# Nanobody mutations against a Chloroflexota dioxygenase LigA-domain protein

The target was an extradiol ring-cleavage dioxygenase LigAB LigA subunit domain-containing protein from Chloroflexota.

Target sequence: MSVYAIHKLLWLSEEDSEFRARLQSDPEEAMKGFAFTAEEVQALRNGDVHTLHQWGVSNFLMRVMPMHGLFGMTNETYRERIGKESPRLQV

Starting nanobody, numbered sequentially along the chain: QVQLQESGGGLVQPGGSLRLSCAASGSILSDMDVGWYRQAPGKQRELVAAIDDEPFIMYADSVKGRFTISRDNAKNTVYLQMNSLKPEDTAVYYCTAFRSDTGRLYWGQGTQVTVSS

A model of the two together, with the target as the first chain:
């Protein structure tokens, strides 16, 4: 699996307001334009930033998810999912 | 309270260089993901460069090879070195900083860059 497509989606959601609106209103349809695996779709759909981080997705780009409410994310859910389960010493 | 202050903007000829600085008070930038945005009159803002703490560094295609983002933790400052400037680079440049553990995003006031002969 490659994080490039995930990074591209997140980058576009910041730079292209029409794509961002489509991603906000119909995320399943917006994701069809990308060659995502089932696991990637599931992680995005669930706002699973812990798994995305484990795969190597940039923290800076992931911030767009709660910032624009993508996949139902809020600042609170972002903090819950990225915080304790993403510490450097968890393993 | 976190405050970001940009500096280093100005008027420059095409082909020239500028170095933008983003200094922080009230927090440590080395613990934050930092980006530079720009906005030209009548256009949407554009993410230009980003640096996180691992570090991950990414640039917009329009500036790759000409702009360099860097961090000086001793000075609590992030820089954007802009070389080979073009009229198309004319914009207000904003420093941003993001704390992944809180989800908070902070913005500076912006600094004007004008590239004109």
């Amino acid at each position: 699996m490659s994080v490039y497509a995930i990074h591209k989606l997140l980058w576009l959601s910041e730079e292209d307001s029409e794509f961002r609106a489509r991603l906000q209103s119909d995320p399943e349809e917006a994701m069809k334009g990308f060659a995502f695996t089932a696991e990637e779709v599931q992680a995005l759909r669930n706002g699973d930033v812990h798994t995305l981080h484990q795969w190597g997705v940039s923290n800076f780009l992931m911030r767009v998810m709660p910032m624009h409410g993508l996949f139902g994310m809020t600042n609170e859910t972002y903090r819950e999912r990225i915080g304790k389960e993403s510490p450097r010493l968890q393993v | 309270q976190v405050q970001l202050q940009e500096s280093g903007g100005g008027l420059v000829q095409p082909g020239g260089s500028l170095r933008l600085s983003c200094a922080a008070s009230g927090s440590i930038l080395s613990d934050m993901d930092v980006g530079w945005y720009r906005q030209a009159p009548g256009k949407q803002r554009e993410l230009v460069a980003a640096i996180d703490d691992e570090p991950f560094i990414m640039y917009a295609d329009s500036v790759k090879g000409r702009f360099t983002i860097s961090r000086d933790n001793a000075k609590n400052t992030v820089y954007l070195q802009m070389n080979s400037l073009k009229p198309e680079d004319t914009a207000v440049y904003y420093c941003t900083a993001f704390r992944s553990d809180t989800g908070r995003l902070y913005w500076g006031q912006g600094t004007q860059v004008t590239v004109s002969s």

All structures and binding effects reported here were predicted by computation, not measured in a laboratory.

## 1. V34L

With V34L in CDR1, the predicted grip on the target was about as tight as before. Neither sequence could be placed reliably on the target, so the starting nanobody remained the template.

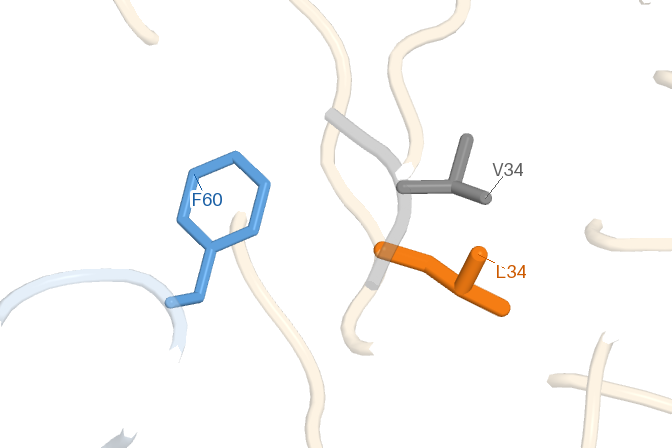
V34L near target Phe60, with the old side chain gray, the new one orange and target residues blue. In every panel, a dashed line is a polar contact in that particular model; the text goes by what most predictions agree on, which may be fewer bonds.

## 2. Y59H

Y59H in CDR2 left predicted binding essentially unchanged. The binding mode stayed uncertain with either ring, and the mutation was not kept.

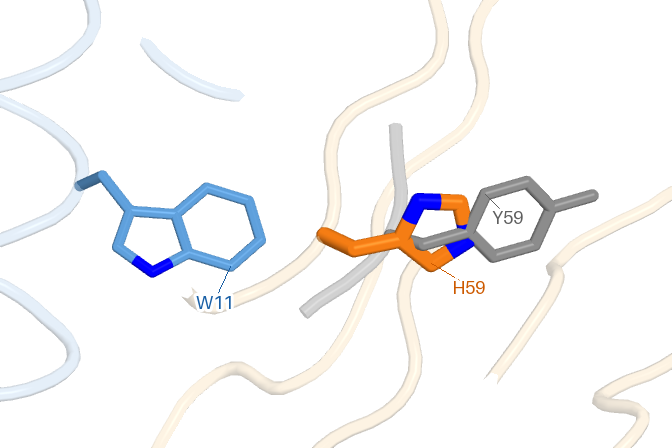
Y59H near target Trp11.

## 3. A50V

The predicted verdict on A50V in CDR2 was improved binding. A defined pose emerged, with Val50 against target Trp11 and Phe60. Valine's two methyl groups probably filled hydrophobic space that alanine could not reach. This candidate became the template.

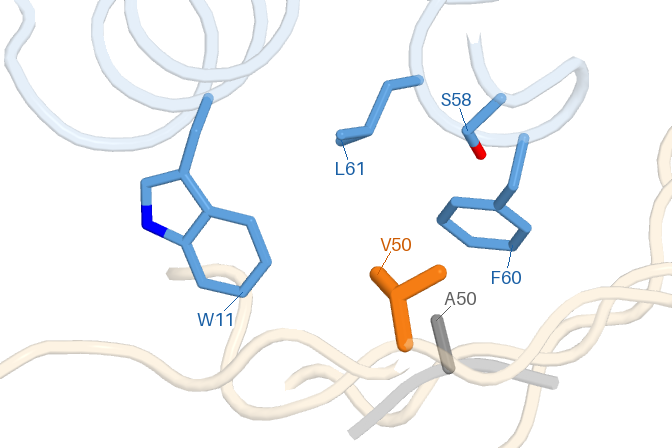
A50V with target Trp11, Ser58, Phe60 and Leu61.

## 4. F56I

F56I in CDR2 was predicted to be beneficial. Phenylalanine had touched target His7, Ser58 and Leu61, whereas isoleucine lay against the target loop at Gly56 and Ser58.

Binder Glu54 gained a salt bridge to target Arg88, although binder Asp33 and Thr96 lost interactions with target Phe60, as did binder Met58 with target Lys8. The smaller side chain may have let CDR2 settle more favorably. The template now carried A50V and F56I.

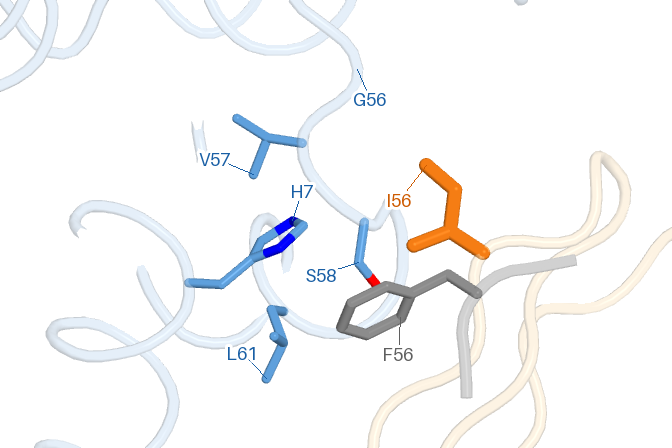
F56I with target His7, Gly56, Ser58 and Leu61.

## 5. I56H

The I56H candidate's predicted grip was far looser, and it was discarded. Histidine kept target Gly56 but exchanged Ser58 for His7, and the pose shifted. Despite new contacts with target Asn59 and Phe60, binder Asp52 lost its hydrogen bond to the target Asn59 backbone and its salt bridge to Arg88. Position 56 appeared to prefer a compact aliphatic group to either ring.

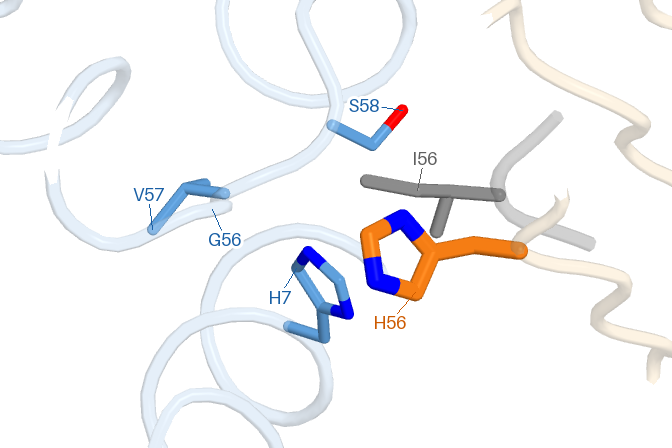
I56H with target His7, Gly56 and Ser58.

## 6. D52G

D52G in CDR2 weakened predicted binding and was dropped. Glycine made no lasting contact in place of aspartate's bonds to target Asn59 and Arg88. Binder Glu54 also lost Arg88, and binder Ile56 left target Gly56. New hydrogen bonds from binder Asp33 and Leu47 did not compensate, suggesting that Asp52 helped hold CDR2 in position.

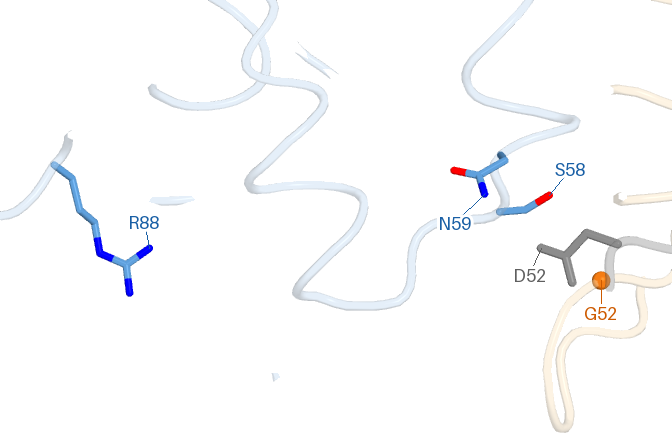
D52G with target Ser58, Asn59 and Arg88.

## 7. D52Y and D53Y

For D52Y with D53Y, the computed verdict was much worse binding. No reliable pose remained. Binder Asp53 had only grazed target Asn59, whereas Asp52 had bonded to Asn59 and Arg88. Lost charge and added bulk were both plausible causes, but the mutations' effects could not be separated. Neither was kept.

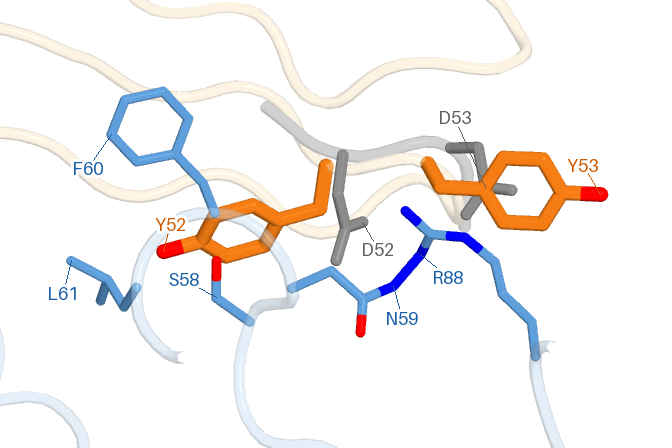
D52Y and D53Y laid onto the earlier pose, with target Asn59, Phe60 and Arg88.

## 8. M58F

M58F in CDR2 was predicted to be highly detrimental and was discarded. Methionine had rested against His7 and Trp11 on a target helix, but phenylalanine left the pose undefined. A rigid ring probably could not fit where the flexible chain had.

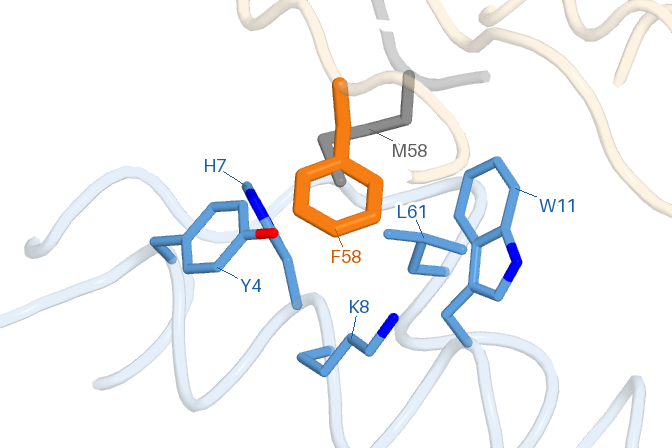
M58F with target His7, Lys8 and Trp11.

## 9. D33A and D53S

With D33A in CDR1 and D53S in CDR2, the modelled grip was looser. Ala33 still touched target Asn59 and Phe60 but lacked aspartate's salt bridge to Arg63. Ser53, like aspartate, only brushed target Asn59.

Binder Asp52 gained a hydrogen bond to target Ser58, but both Asp52 and Glu54 lost target Arg88, and binder Ile56 left target Gly56. Removing two acids may have reduced attraction to this basic surface. The template was retained.

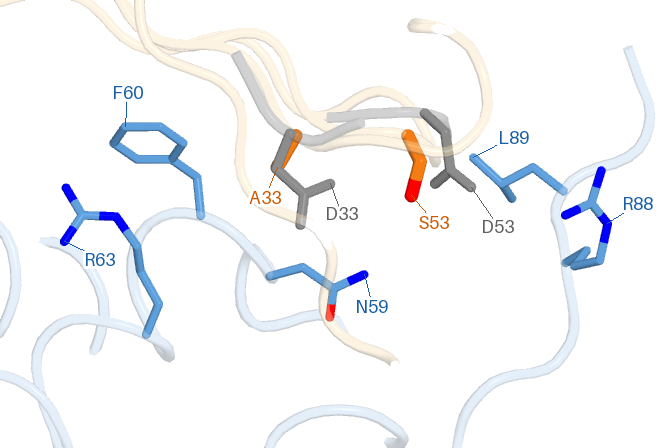
D33A and D53S with target Asn59, Phe60, Arg63 and Arg88.

## 10. V50D and E54Q

V50D with E54Q greatly weakened predicted binding, and neither was kept. The candidate had no dependable pose. It introduced a charge where valine had met target Trp11 and Phe60, and neutralized a partner of target Arg88. Either change could have been responsible.

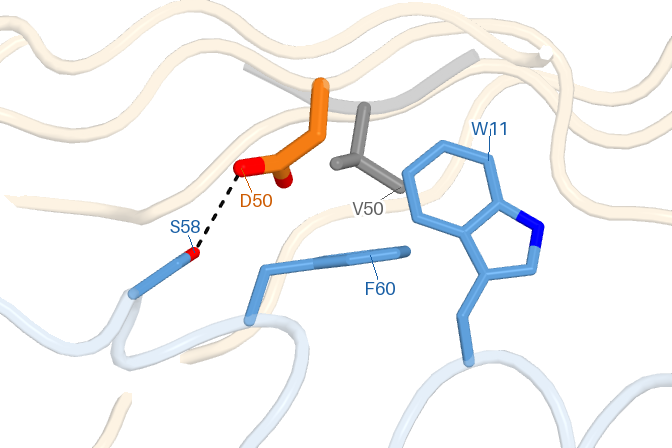
V50D with target Trp11, Ser58 and Phe60.

## 11. G35W and D52Y

The predicted verdict on G35W in CDR1 with D52Y was far worse binding, and the pair was dropped. The pose again became uncertain. Glycine had lain just within reach of target Phe60, so tryptophan may have crowded it. Losing the Asp52 bonds to target Asn59 and Arg88 was an equally possible cause.

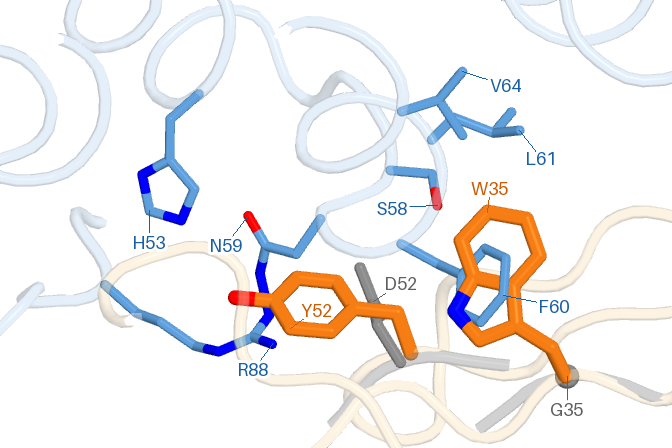
D52Y and G35W laid onto the earlier pose, with target Asn59, Phe60 and Arg88.

## 12. D52S and Y59F

D52S with Y59F was computed to be detrimental and was not adopted. Serine merely grazed target Ser58, while binder Phe59, like tyrosine, scarcely met target Trp11.

Binder Asp33 gained hydrogen bonds to target Ser58, Asn59 and Phe60. However, both salt bridges to target Arg88 disappeared, as did contacts from binder Tyr37 to target Glu14 and binder Ile56 to target Gly56. The resemblance to D52G implicated position 52 without isolating it.

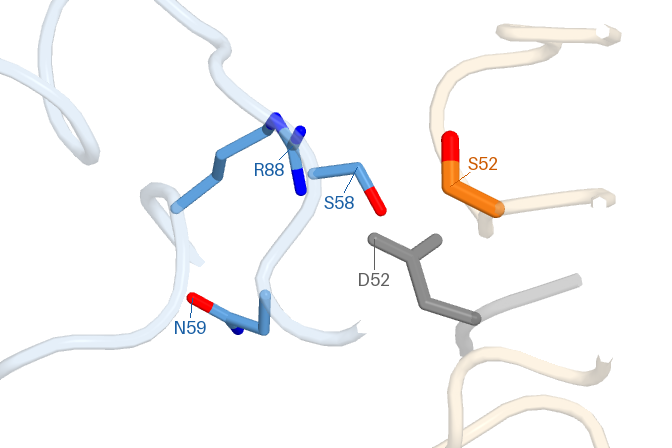
D52S with target Ser58, Asn59 and Arg88.

## 13. F98Y

With F98Y in CDR3, the predicted grip was neither appreciably tighter nor looser. Phenylalanine had touched target Phe60 and Arg63, and tyrosine kept only Arg63. The hydroxyl appeared tolerated but offered no advantage, so Phe98 stayed.

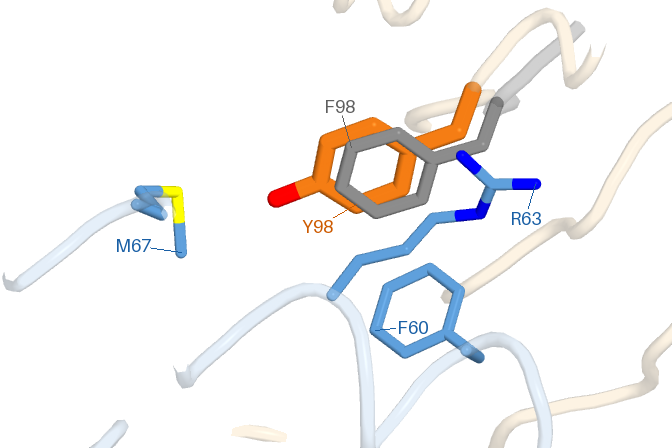
F98Y with target Phe60, Arg63 and Met67.

## 14. D33A

D33A alone left predicted binding about the same and was not kept. Alanine retained target Phe60 but lost Asn59 and the Arg63 salt bridge. Binder Asp52 exchanged target Arg88 for Ser58, binder Ile56 left target Gly56, and binder Gln44 gained a hydrogen bond to the target Ser17 backbone.

Unlike in candidate 9, binder Glu54 kept its bridge to target Arg88. The earlier decline therefore probably required D53S, alone or in combination.

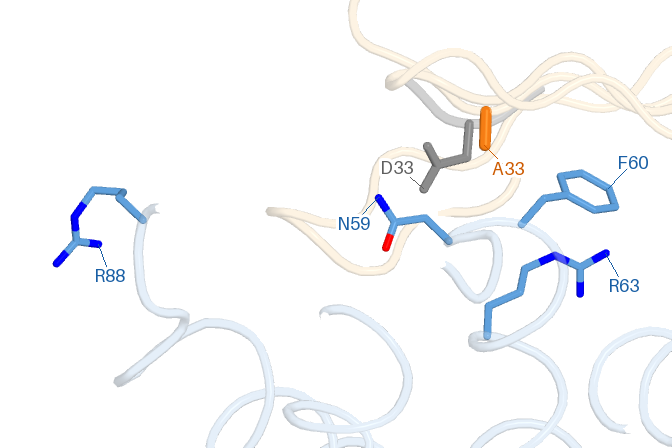
D33A with target Asn59, Phe60, Arg63 and Arg88.

## 15. V50L

For V50L, the modelled verdict was worse binding. Leucine reached target Leu61 as well as Trp11 and Phe60, and binder Asp52 bonded to target Ser58. However, binder Asp33 lost target Asn59, and both bridges to target Arg88 broke. The longer side chain may have displaced neighboring residues, and Val50 was retained.

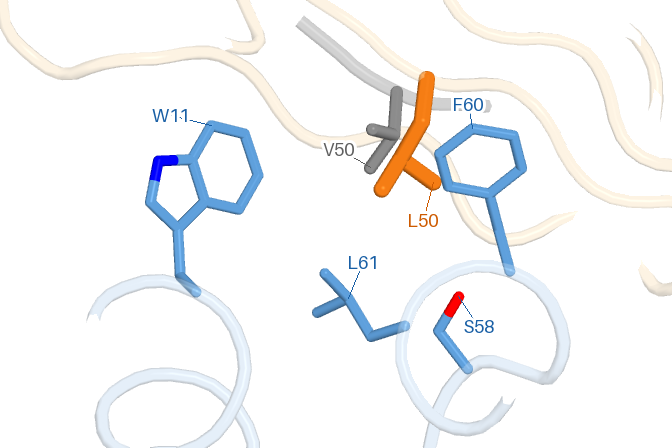
V50L with target Trp11, Phe60 and Leu61.

## 16. Y59L

Y59L was predicted to be detrimental and was discarded. Both side chains made only marginal contact with target Trp11, so the contacts did not explain the decline.

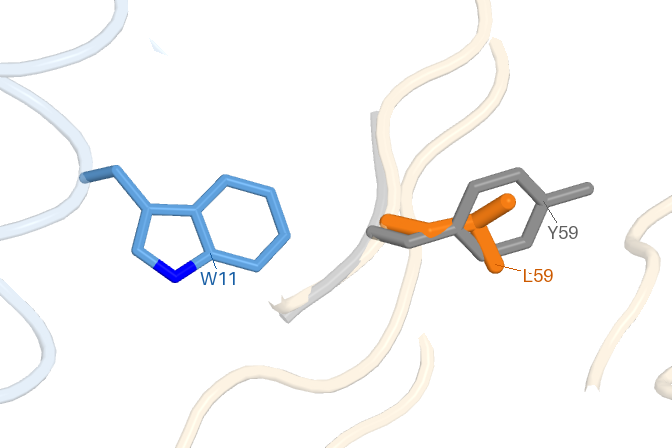
Y59L near target Trp11.

## 17. V50Y

The V50Y candidate's predicted grip was much looser, and it was dropped. No reliable pose survived. With alanine and leucine also inferior to valine, the space beside target Trp11 and Phe60 appeared narrowly sized and too small for tyrosine.

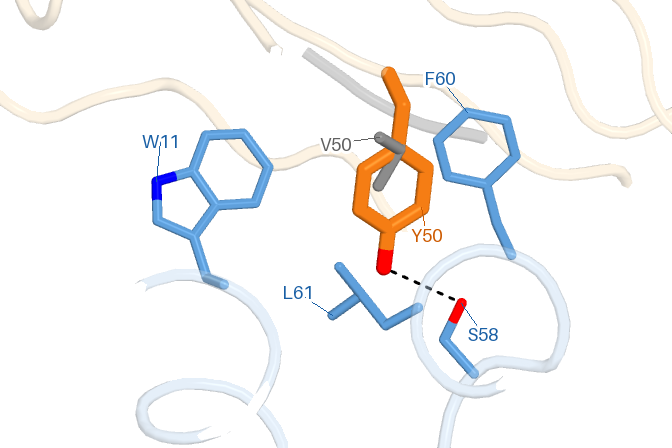
V50Y with target Trp11, Phe60 and Leu61.

## 18. V34W and S100Y

V34W in CDR1 with S100Y in CDR3 greatly strengthened predicted binding. Trp34, like valine, only skimmed target Phe60. Ser100 had made a backbone hydrogen bond to target Arg63, whereas Tyr100 lay against target Tyr78, Ile82 and Lys84, a patch suited to a broad aromatic ring.

Target Lys84 also gained a hydrogen bond from the binder Asp31 backbone and a salt bridge from binder Asp33. The binder Leu47 backbone bonded to target Glu15. Tyr100 offered the more visible explanation, but Trp34 might have reshaped CDR1, and neither was tested alone. Both were kept.

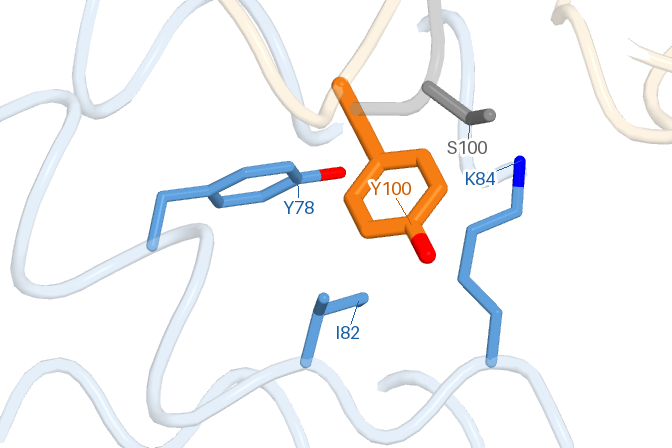
S100Y with target Tyr78, Ile82 and Lys84, with the old binder laid onto the new pose.

## Final design and target preferences

Candidate 18 was the best overall, carrying V34W, A50V, F56I and S100Y. It had a confidently modelled interface and far better predicted binding than the starting nanobody.

Final sequence: QVQLQESGGGLVQPGGSLRLSCAASGSILSDMDWGWYRQAPGKQRELVAVIDDEPIIMYADSVKGRFTISRDNAKNTVYLQMNSLKPEDTAVYYCTAFRYDTGRLYWGQGTQVTVSS

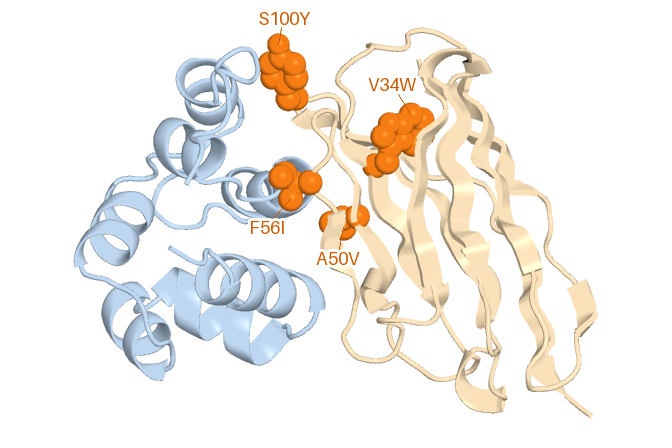
The final complex, with the target pale blue, the binder pale orange and side chains that differ from the start as orange spheres.

The predictions favored closely fitted nonpolar side chains in CDR2: valine at binder position 50 against target Trp11, Phe60 and Leu61, flexible methionine at 58 against target His7 and Trp11, and isoleucine at 56 against the target loop. Acids suited the basic surface nearby, with binder Asp52 and Glu54 pairing with target Arg88. Binder Asp33 and Asp53 paired with target Lys84, although Asp33 had been replaceable in the earlier template.

In CDR3, the modelled interface favored Tyr100, introduced with Trp34, against target Tyr78, Ile82 and Lys84, while binder Phe98 and Leu105 covered target Arg63 and Met67. The framework contributed untested contacts: binder Tyr37 hydrogen-bonded to target Glu14 and Arg63, and binder Leu47 met target Trp11 and Glu15.

The predictions argued against rings at binder positions 50, 56 and 58, leucine at 50 or 59, and replacing Asp52. Additional contacts were generally not worth losing both salt bridges to target Arg88.